The target is a DUF721 domain-containing protein from the FCB group.

Target sequence: MSLTSREDDARRSRHIVTLGEGISRCLRGLGIEDKHREQHALLAFQSVVGELVGQAVAENVEAKEIRKGELVVMVRQDALRHRLLFERDRIQNCLNEAAGGNVVRSIRFWR

Starting nanobody, numbered sequentially: DVQLVESGGGLVQPGGSLRLSCAASESIIRIIVLAWYRQGPGEQRELVAVIVGSSYIRYADSVKGRFTISRDNAKNMVYLLMSNLRPEDTAVYYCNRGRRPPWGQGTQVTVSS

Co-folded model of the target and the binder:
């Protein structure tokens, strides 16, 4: 059982957790699951773009962050931005599939 | 629109190995995200492994170093090689396109001493 278990295990009291209970993913209502899924979406970004539009394109774009469901992608070249815009819905869907949840709800392209 | 059918489960002793298979009804070459999930008794379905294309692979912490996900696009198959199995790996295992209904029937893996 992981040491990252149970949030009621904030250790404010001096009780002993018996039976190896650890935290078992109990923070659903606090948005912790969404932050983990966002991280996984960001980590998958390069592979998703590489499969959809090509490795050379993927190497010239960067996912920066997800903020309130909006993924920010840096793209210097206008031609590449056009290609990413054409595939935007597929990119979004694949990122959410890889993350296991609907954490990307829009994509913004920045220079 | 793609059916994914799981197989290869069974009863195995702790420390043993199994390979699960997932047969697709159509070509999977354009299915970018494929994953294995499992659901133990009284538990929610949880991600075990995900493969994106041929290059990005992620595992649940509980199975890292023991399980290997792979895909064979030519055969339209996804595999989960499980080794050093433990009783807590007992579950129905499902193959899916990233947590998208409908789910298949799954394949039961039981690890019992």
């Amino acid at each position: 059982m992981s040491l990252t278990s149970r949030e009621d295990d904030a250790r404010r009291s001096r009780h002993i957790v018996t039976l190896g209970e650890g935290i078992s993913r109990c923070l659903r209502g606090l948005g912790i699951e969404d932050k983990h899924r966002e991280q996984h979406a960001l980590l998958a970004f390069q592979s998703v773009v590489g499969e959809l539009v090509g490795q050379a394109v993927a190497e010239n774009v960067e996912a920066k962050e997800i903020r309130k469901g909006e993924l920010v992608v840096m793209v210097r070249q206008d031609a590449l931005r056009h290609r990413l815009l054409f595939e935007r819905d597929r990119i979004q869907n694949c990122l959410n599939e890889a993350a296991g949840g609907n954490v990307v709800r829009s994509i913004r392209f920045w220079r | 629109d793609v059916q994914l059918v799981e197989s290869g489960g069974g009863l195995v002793q702790p420390g043993g190995s199994l390979r699960l298979s997932c047969a697709a009804s159509e070509s999977i070459i354009r299915i970018i995200v494929l994953a294995w999930y499992r659901q133990g008794p009284g538990e929610q379905r949880e991600l075990v492994a995900v493969i994106v294309g041929s290059s990005y692979i992620r595992y649940a912490d509980s199975v890292k170093g023991r399980f290997t996900i792979s895909r064979d696009n030519a055969k339209n198959m996804v595999y989960l090689l499980m080794s050093n199995l433990r009783p807590e790996d007992t579950a129905v295992y499902y193959c899916n396109r990233g947590r998208r209904p409908p789910w298949g029937q799954g394949t039961q893996v039981t690890v019992s001493s």

All structures and binding changes here come from computational prediction, not measurement.

Suppose someone swaps Ile32→Asn and Val33→His into the starting nanobody, our first incumbent. Is that an upgrade for binding?

Prediction: No, a large downgrade. In CDR1, Ile32 packs against target Glu51, Leu52 and Cys94, and Val33 against Cys94, Glu97 and Ala98. The mutant has no reliable pose, perhaps because polar groups suit this largely hydrophobic patch poorly.

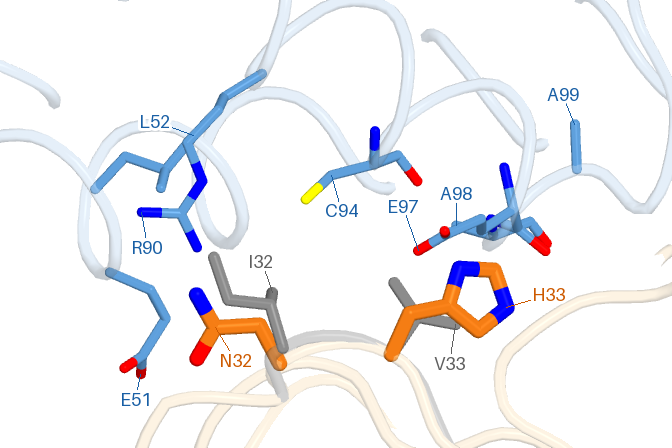
Ile32→Asn and Val33→His overlaid on the incumbent's pose near target Leu52 and Cys94, with old side chains gray, new ones orange and target residues blue. Throughout, dashed lines are the polar contacts of just the one model drawn; a bond that most other predictions lack is treated as absent in the text.

Rank Ile57→Met with Arg100→Asn against the incumbent: which binds more strongly?

Prediction: The mutant appears stronger and becomes the incumbent. Neither residue at 57 makes steady contact. In CDR3, Asn100 hydrogen-bonds to target Glu97, replacing arginine's packing and salt bridge. The binder's Val50, Tyr56 and Arg99 gain contacts with target Ala98, Ser47 and Gly100 respectively, which may explain the improvement.

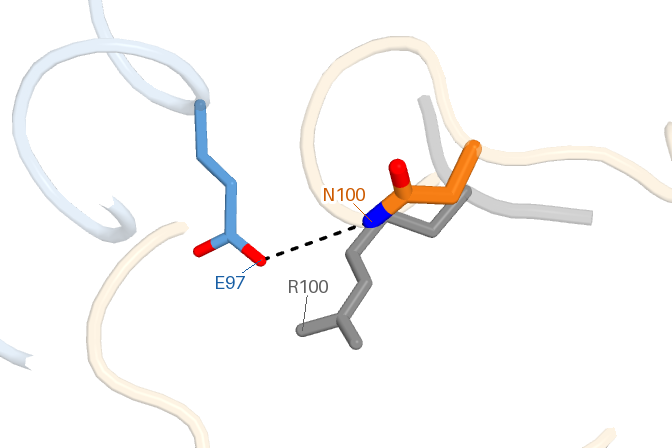
Arg100→Asn beside target Glu97.

Do Gly53→Leu and Arg58→Ser favour or disfavour binding?

Prediction: They strongly disfavour it. In the incumbent's CDR2, Gly53 grazes target Glu51 and Arg58 rests against His40 and Leu43. No dependable pose emerges; leucine may crowd the interface, or serine may fall short of it.

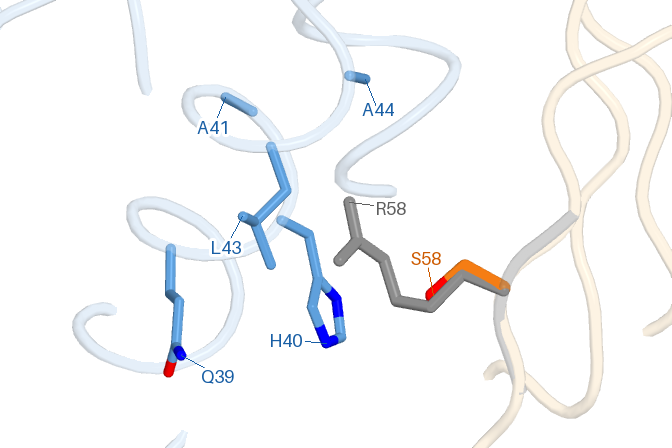
Arg58→Ser overlaid on the incumbent's pose near target His40 and Leu43.

Do Val33→Lys and Arg58→Asn strengthen binding?

Prediction: No, binding gets much weaker, and the pose is unresolved. Lysine could put a charge where valine packs on target Cys94 and Ala98, while asparagine has less reach than arginine toward His40 and Leu43.

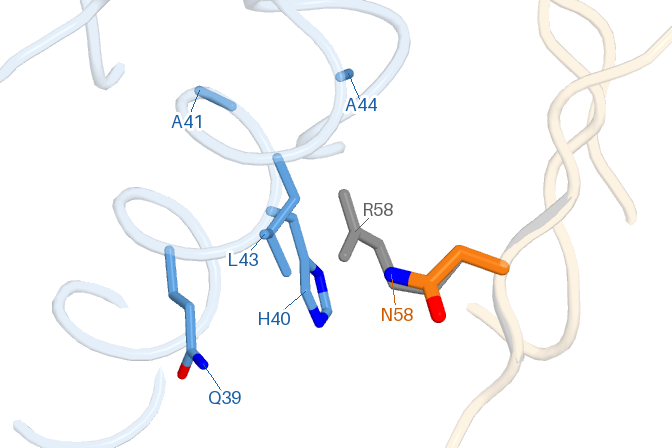
Arg58→Asn overlaid on the incumbent's pose near target His40 and Leu43.

Suppose we introduce Leu34→Met and Pro101→Ala. Is that an upgrade?

Prediction: Yes, and both mutations are carried forward. Neither position steadily touches the target, before or after, so the effect is presumably indirect. The binder's Val33 loses target Ala98, but Arg99 gains packing, a salt bridge and a backbone hydrogen bond with Glu97. Replacing the rigid proline might let CDR3 settle, though methionine could also contribute.

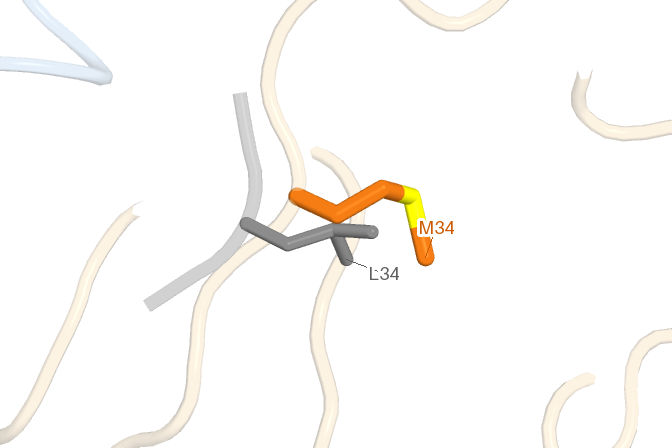
Leu34→Met, with no target residue near enough to draw.

Which binds more strongly, the incumbent or a mutant with Gly98→Ser and Arg99→Lys?

Prediction: The incumbent, by far. The pose shifts, and Ser98 presses on target Glu97, which glycine only brushes. Arg99 engages target Glu97, Gly100, Gly101 and Asn102, whereas Lys99 merely skims Gly100. Positive charge alone seems insufficient, although serine may share the blame.

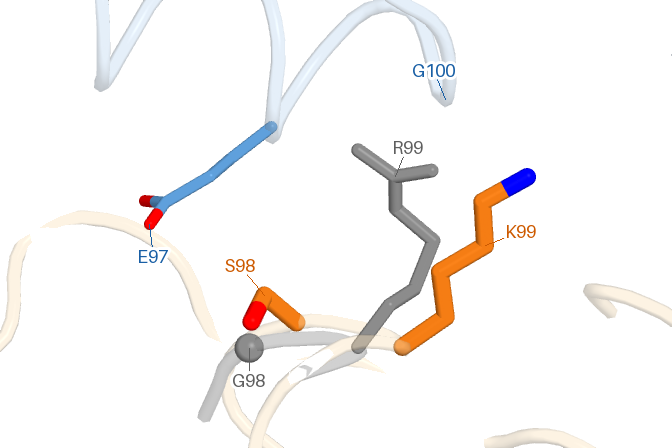
Gly98→Ser and Arg99→Lys near target Glu97 and Gly100, with the incumbent overlaid on the new pose.

Is the pair Val33→Ile and Gly53→Asp favourable for binding?

Prediction: It is highly unfavourable, leaving no trustworthy pose. Isoleucine adds bulk where valine meets target Cys94 and Glu97, and aspartate could bring negative charge close to Glu51. Either might be responsible.

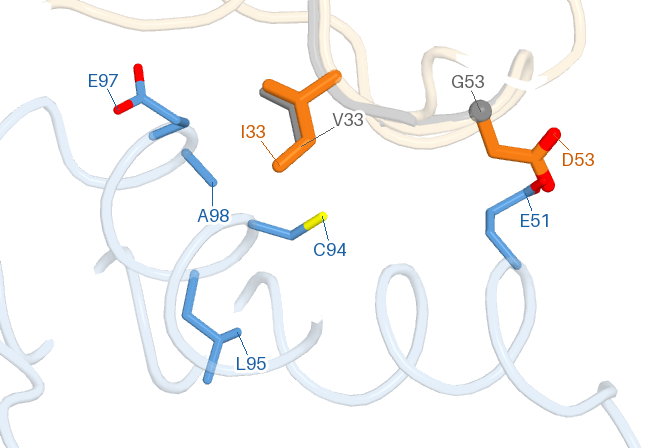
Val33→Ile and Gly53→Asp overlaid on the incumbent's pose near target Glu51, Cys94 and Glu97.

Does Gly53→Thr with Arg58→Lys strengthen binding?

Prediction: No, it weakens it greatly. The incumbent's Arg58 packs on target His40 and hydrogen-bonds to both that residue and the Ala98 backbone. Lysine offers fewer bonding options, and threonine may not fit beside target Glu51, but without a credible pose these remain guesses.

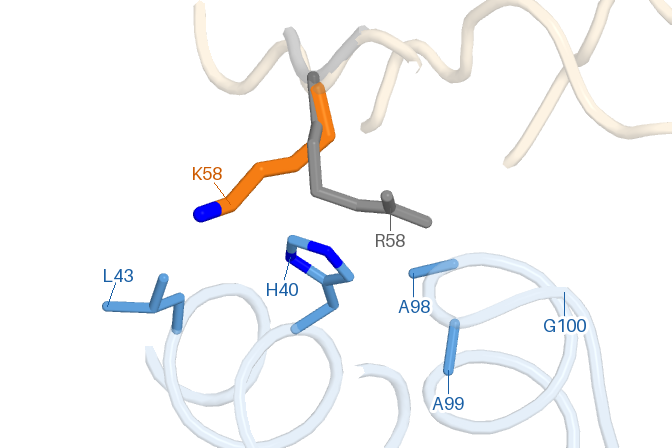
Arg58→Lys overlaid on the incumbent's pose near target His40 and Ala98.

Would swapping in Val50→Thr and Tyr56→Ser be an upgrade?

Prediction: No, a steep downgrade. Val50 sits against target Ala98, and Tyr56 covers Leu43, Ala44 and Ser47. The mutant finds no convincing pose, plausibly because both replacements remove nonpolar packing surface.

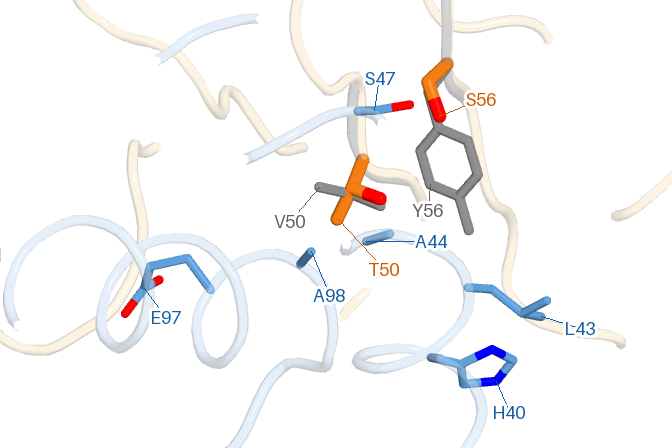
Val50→Thr and Tyr56→Ser overlaid on the incumbent's pose near target Leu43, Ala44, Ser47 and Ala98.

How does Arg58→Lys with Gly98→Asp rank against the incumbent?

Prediction: The incumbent binds more strongly. In a shifted pose, Lys58 keeps the packing on target His40 and the bond to Ala98's backbone but loses the His40 hydrogen bond. Asp98 lies near target Glu97, probably repelling it. Val33 regains target Ala98, apparently too little to compensate.

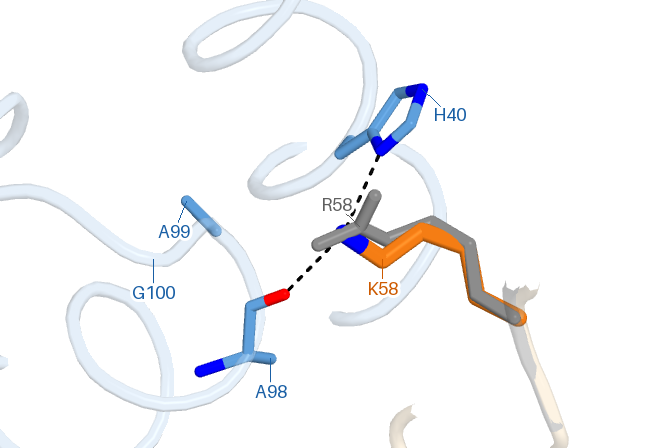
Arg58→Lys near target His40 and Ala98.

Do Ile32→Trp and Arg58→His help or hinder binding?

Prediction: They hinder it severely, and no pose is reliable. Tryptophan may be too large for isoleucine's place among target Glu51, Leu52 and Cys94. Histidine may not span His40 and Ala98 as arginine does.

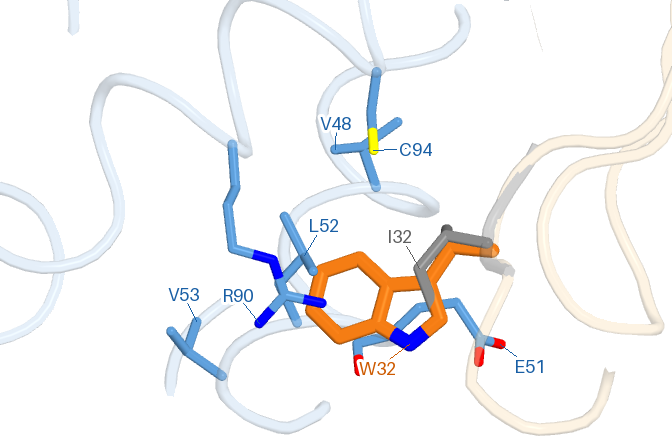
Ile32→Trp overlaid on the incumbent's pose near target Glu51, Leu52 and Cys94.

Do Tyr56→Val and Arg58→Phe strengthen binding?

Prediction: No, binding gets weaker. Val56 only grazes target Leu43 and Ser47. Phe58 packs on His40, Leu43 and Ala44, partly taking over tyrosine's role, but cannot make arginine's hydrogen bonds. Contact with target Val48 passes from the binder's Val52 to Ile32. The new packing seemingly fails to repay these losses.

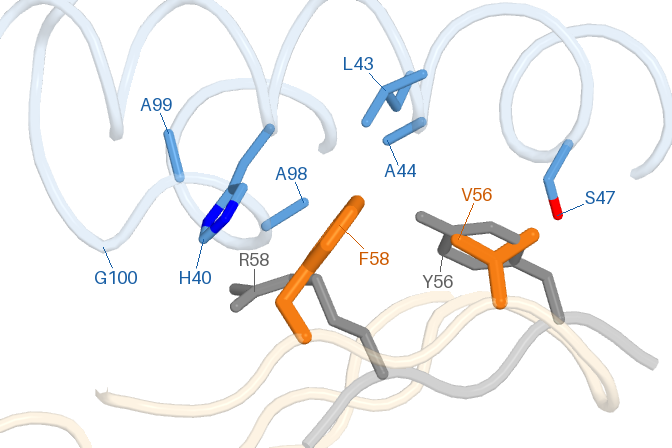
Tyr56→Val and Arg58→Phe near target His40, Leu43, Ala44 and Ser47.

Suppose we try Gly53→Ser and Gly98→Phe. Is that an upgrade?

Prediction: No, a major downgrade, with no settled pose. These glycines lightly touch target Glu51 and Glu97 respectively. Added side chains might crowd the target or disturb loop shapes that glycine permits.

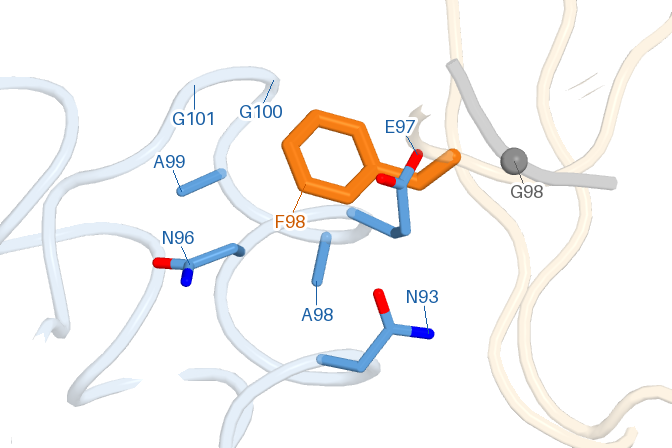
Gly98→Phe overlaid on the incumbent's pose near target Glu97.

Rank Val33→Ile with Arg99→Tyr against the incumbent: which binds more strongly?

Prediction: The incumbent, by a wide margin; the mutant cannot be placed reliably. Tyrosine cannot reproduce arginine's salt bridge to target Glu97, and isoleucine again enlarges a side chain lying against Cys94 and Glu97. This pair cannot separate the effects.

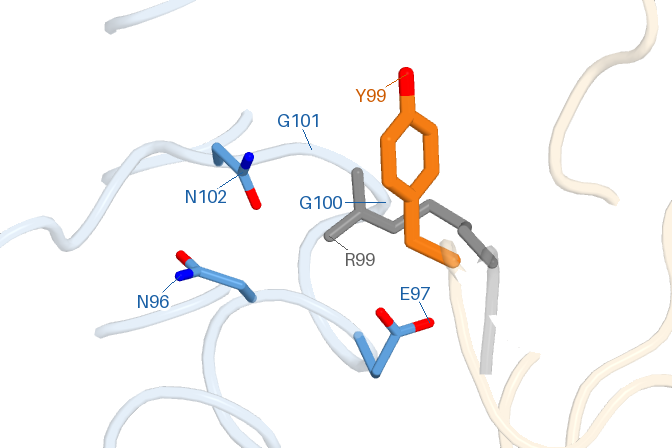
Arg99→Tyr overlaid on the incumbent's pose near target Glu97 and Asn102.

Does Arg58→His with Arg99→Tyr favour or disfavour binding?

Prediction: It does neither, and the incumbent stays. His58 keeps the packing and hydrogen bond with target His40 but loses the Ala98 bond. Tyr99 gives up Glu97, yet lies along target Asn96, Gly100, Gly101 and Asn102, bonding to Asn102's backbone. Val33 recovers target Ala98. Since these two mutations are tolerated together, suspicion for their earlier failures shifts toward Ile32→Trp and Val33→Ile.

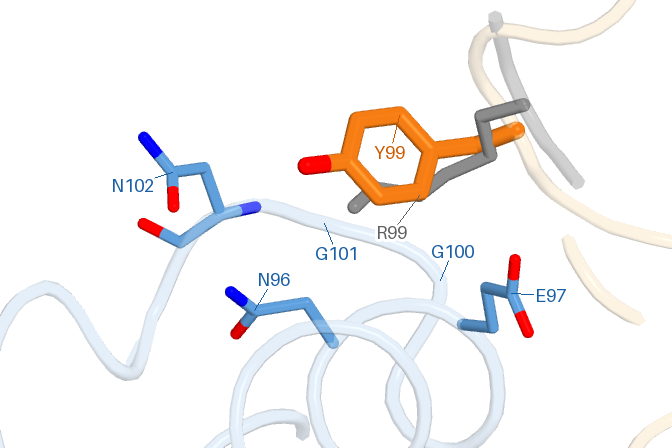
Arg99→Tyr near target Asn96, Gly100, Gly101 and Asn102, with the incumbent overlaid on the new pose.

Do Ile32→Val and Gly53→Glu strengthen binding?

Prediction: No, binding gets far weaker, with no clear pose. Valine trims the side chain packed on target Glu51, Leu52 and Cys94, and glutamate could crowd or repel Glu51.

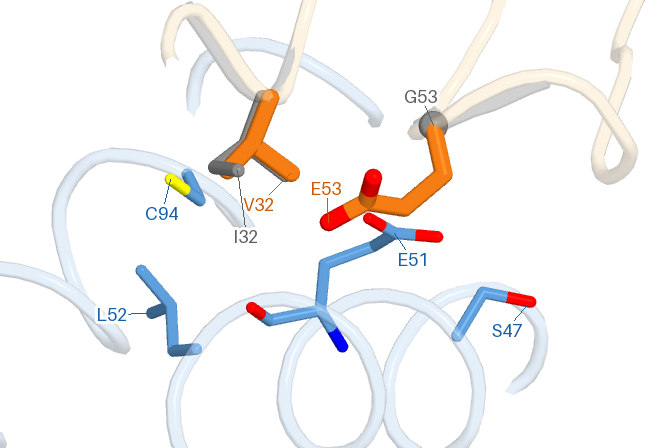
Ile32→Val and Gly53→Glu overlaid on the incumbent's pose near target Glu51, Leu52 and Cys94.

The best design carries Leu34→Met, Ile57→Met, Arg100→Asn and Pro101→Ala. It is predicted to bind far better than the start, with moderate confidence in its interface.

Final sequence: DVQLVESGGGLVQPGGSLRLSCAASESIIRIIVMAWYRQGPGEQRELVAVIVGSSYMRYADSVKGRFTISRDNAKNMVYLLMSNLRPEDTAVYYCNRGRNAPWGQGTQVTVSS

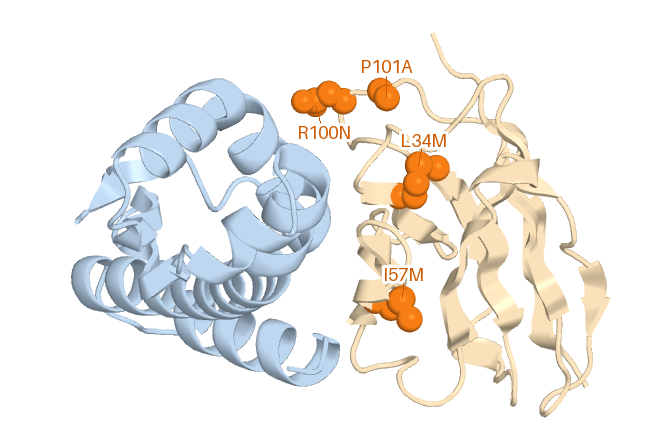
The final complex, with the target pale blue, the binder pale orange and the changed side chains as orange spheres.

What does this target want? The predictions favour compact hydrophobic side chains against its helices: the binder's Ile32 on target Glu51, Leu52 and Cys94, Val33 on Cys94 and Glu97, Val50 on Ala98, and Val52 on Ser47 and Val48. They also favour the broad ring of Tyr56 across target Leu43, Ala44 and Ser47.

The binder's Arg58 bonds to target His40 and the Ala98 backbone, while Arg99 pairs with Glu97 and reaches the Gly100–Asn102 loop. Histidine at 58 with tyrosine at 99 is predicted to do about as well, so the ability to both pack and hydrogen-bond there may matter more than charge.

The predictions argue against resizing binder residues 32 and 33 or making them polar, shrinking Tyr56, and replacing Gly53 or Gly98, particularly with acids beside target Glu51 and Glu97. Because every mutation comes paired with another, these preferences for individual positions remain inferences.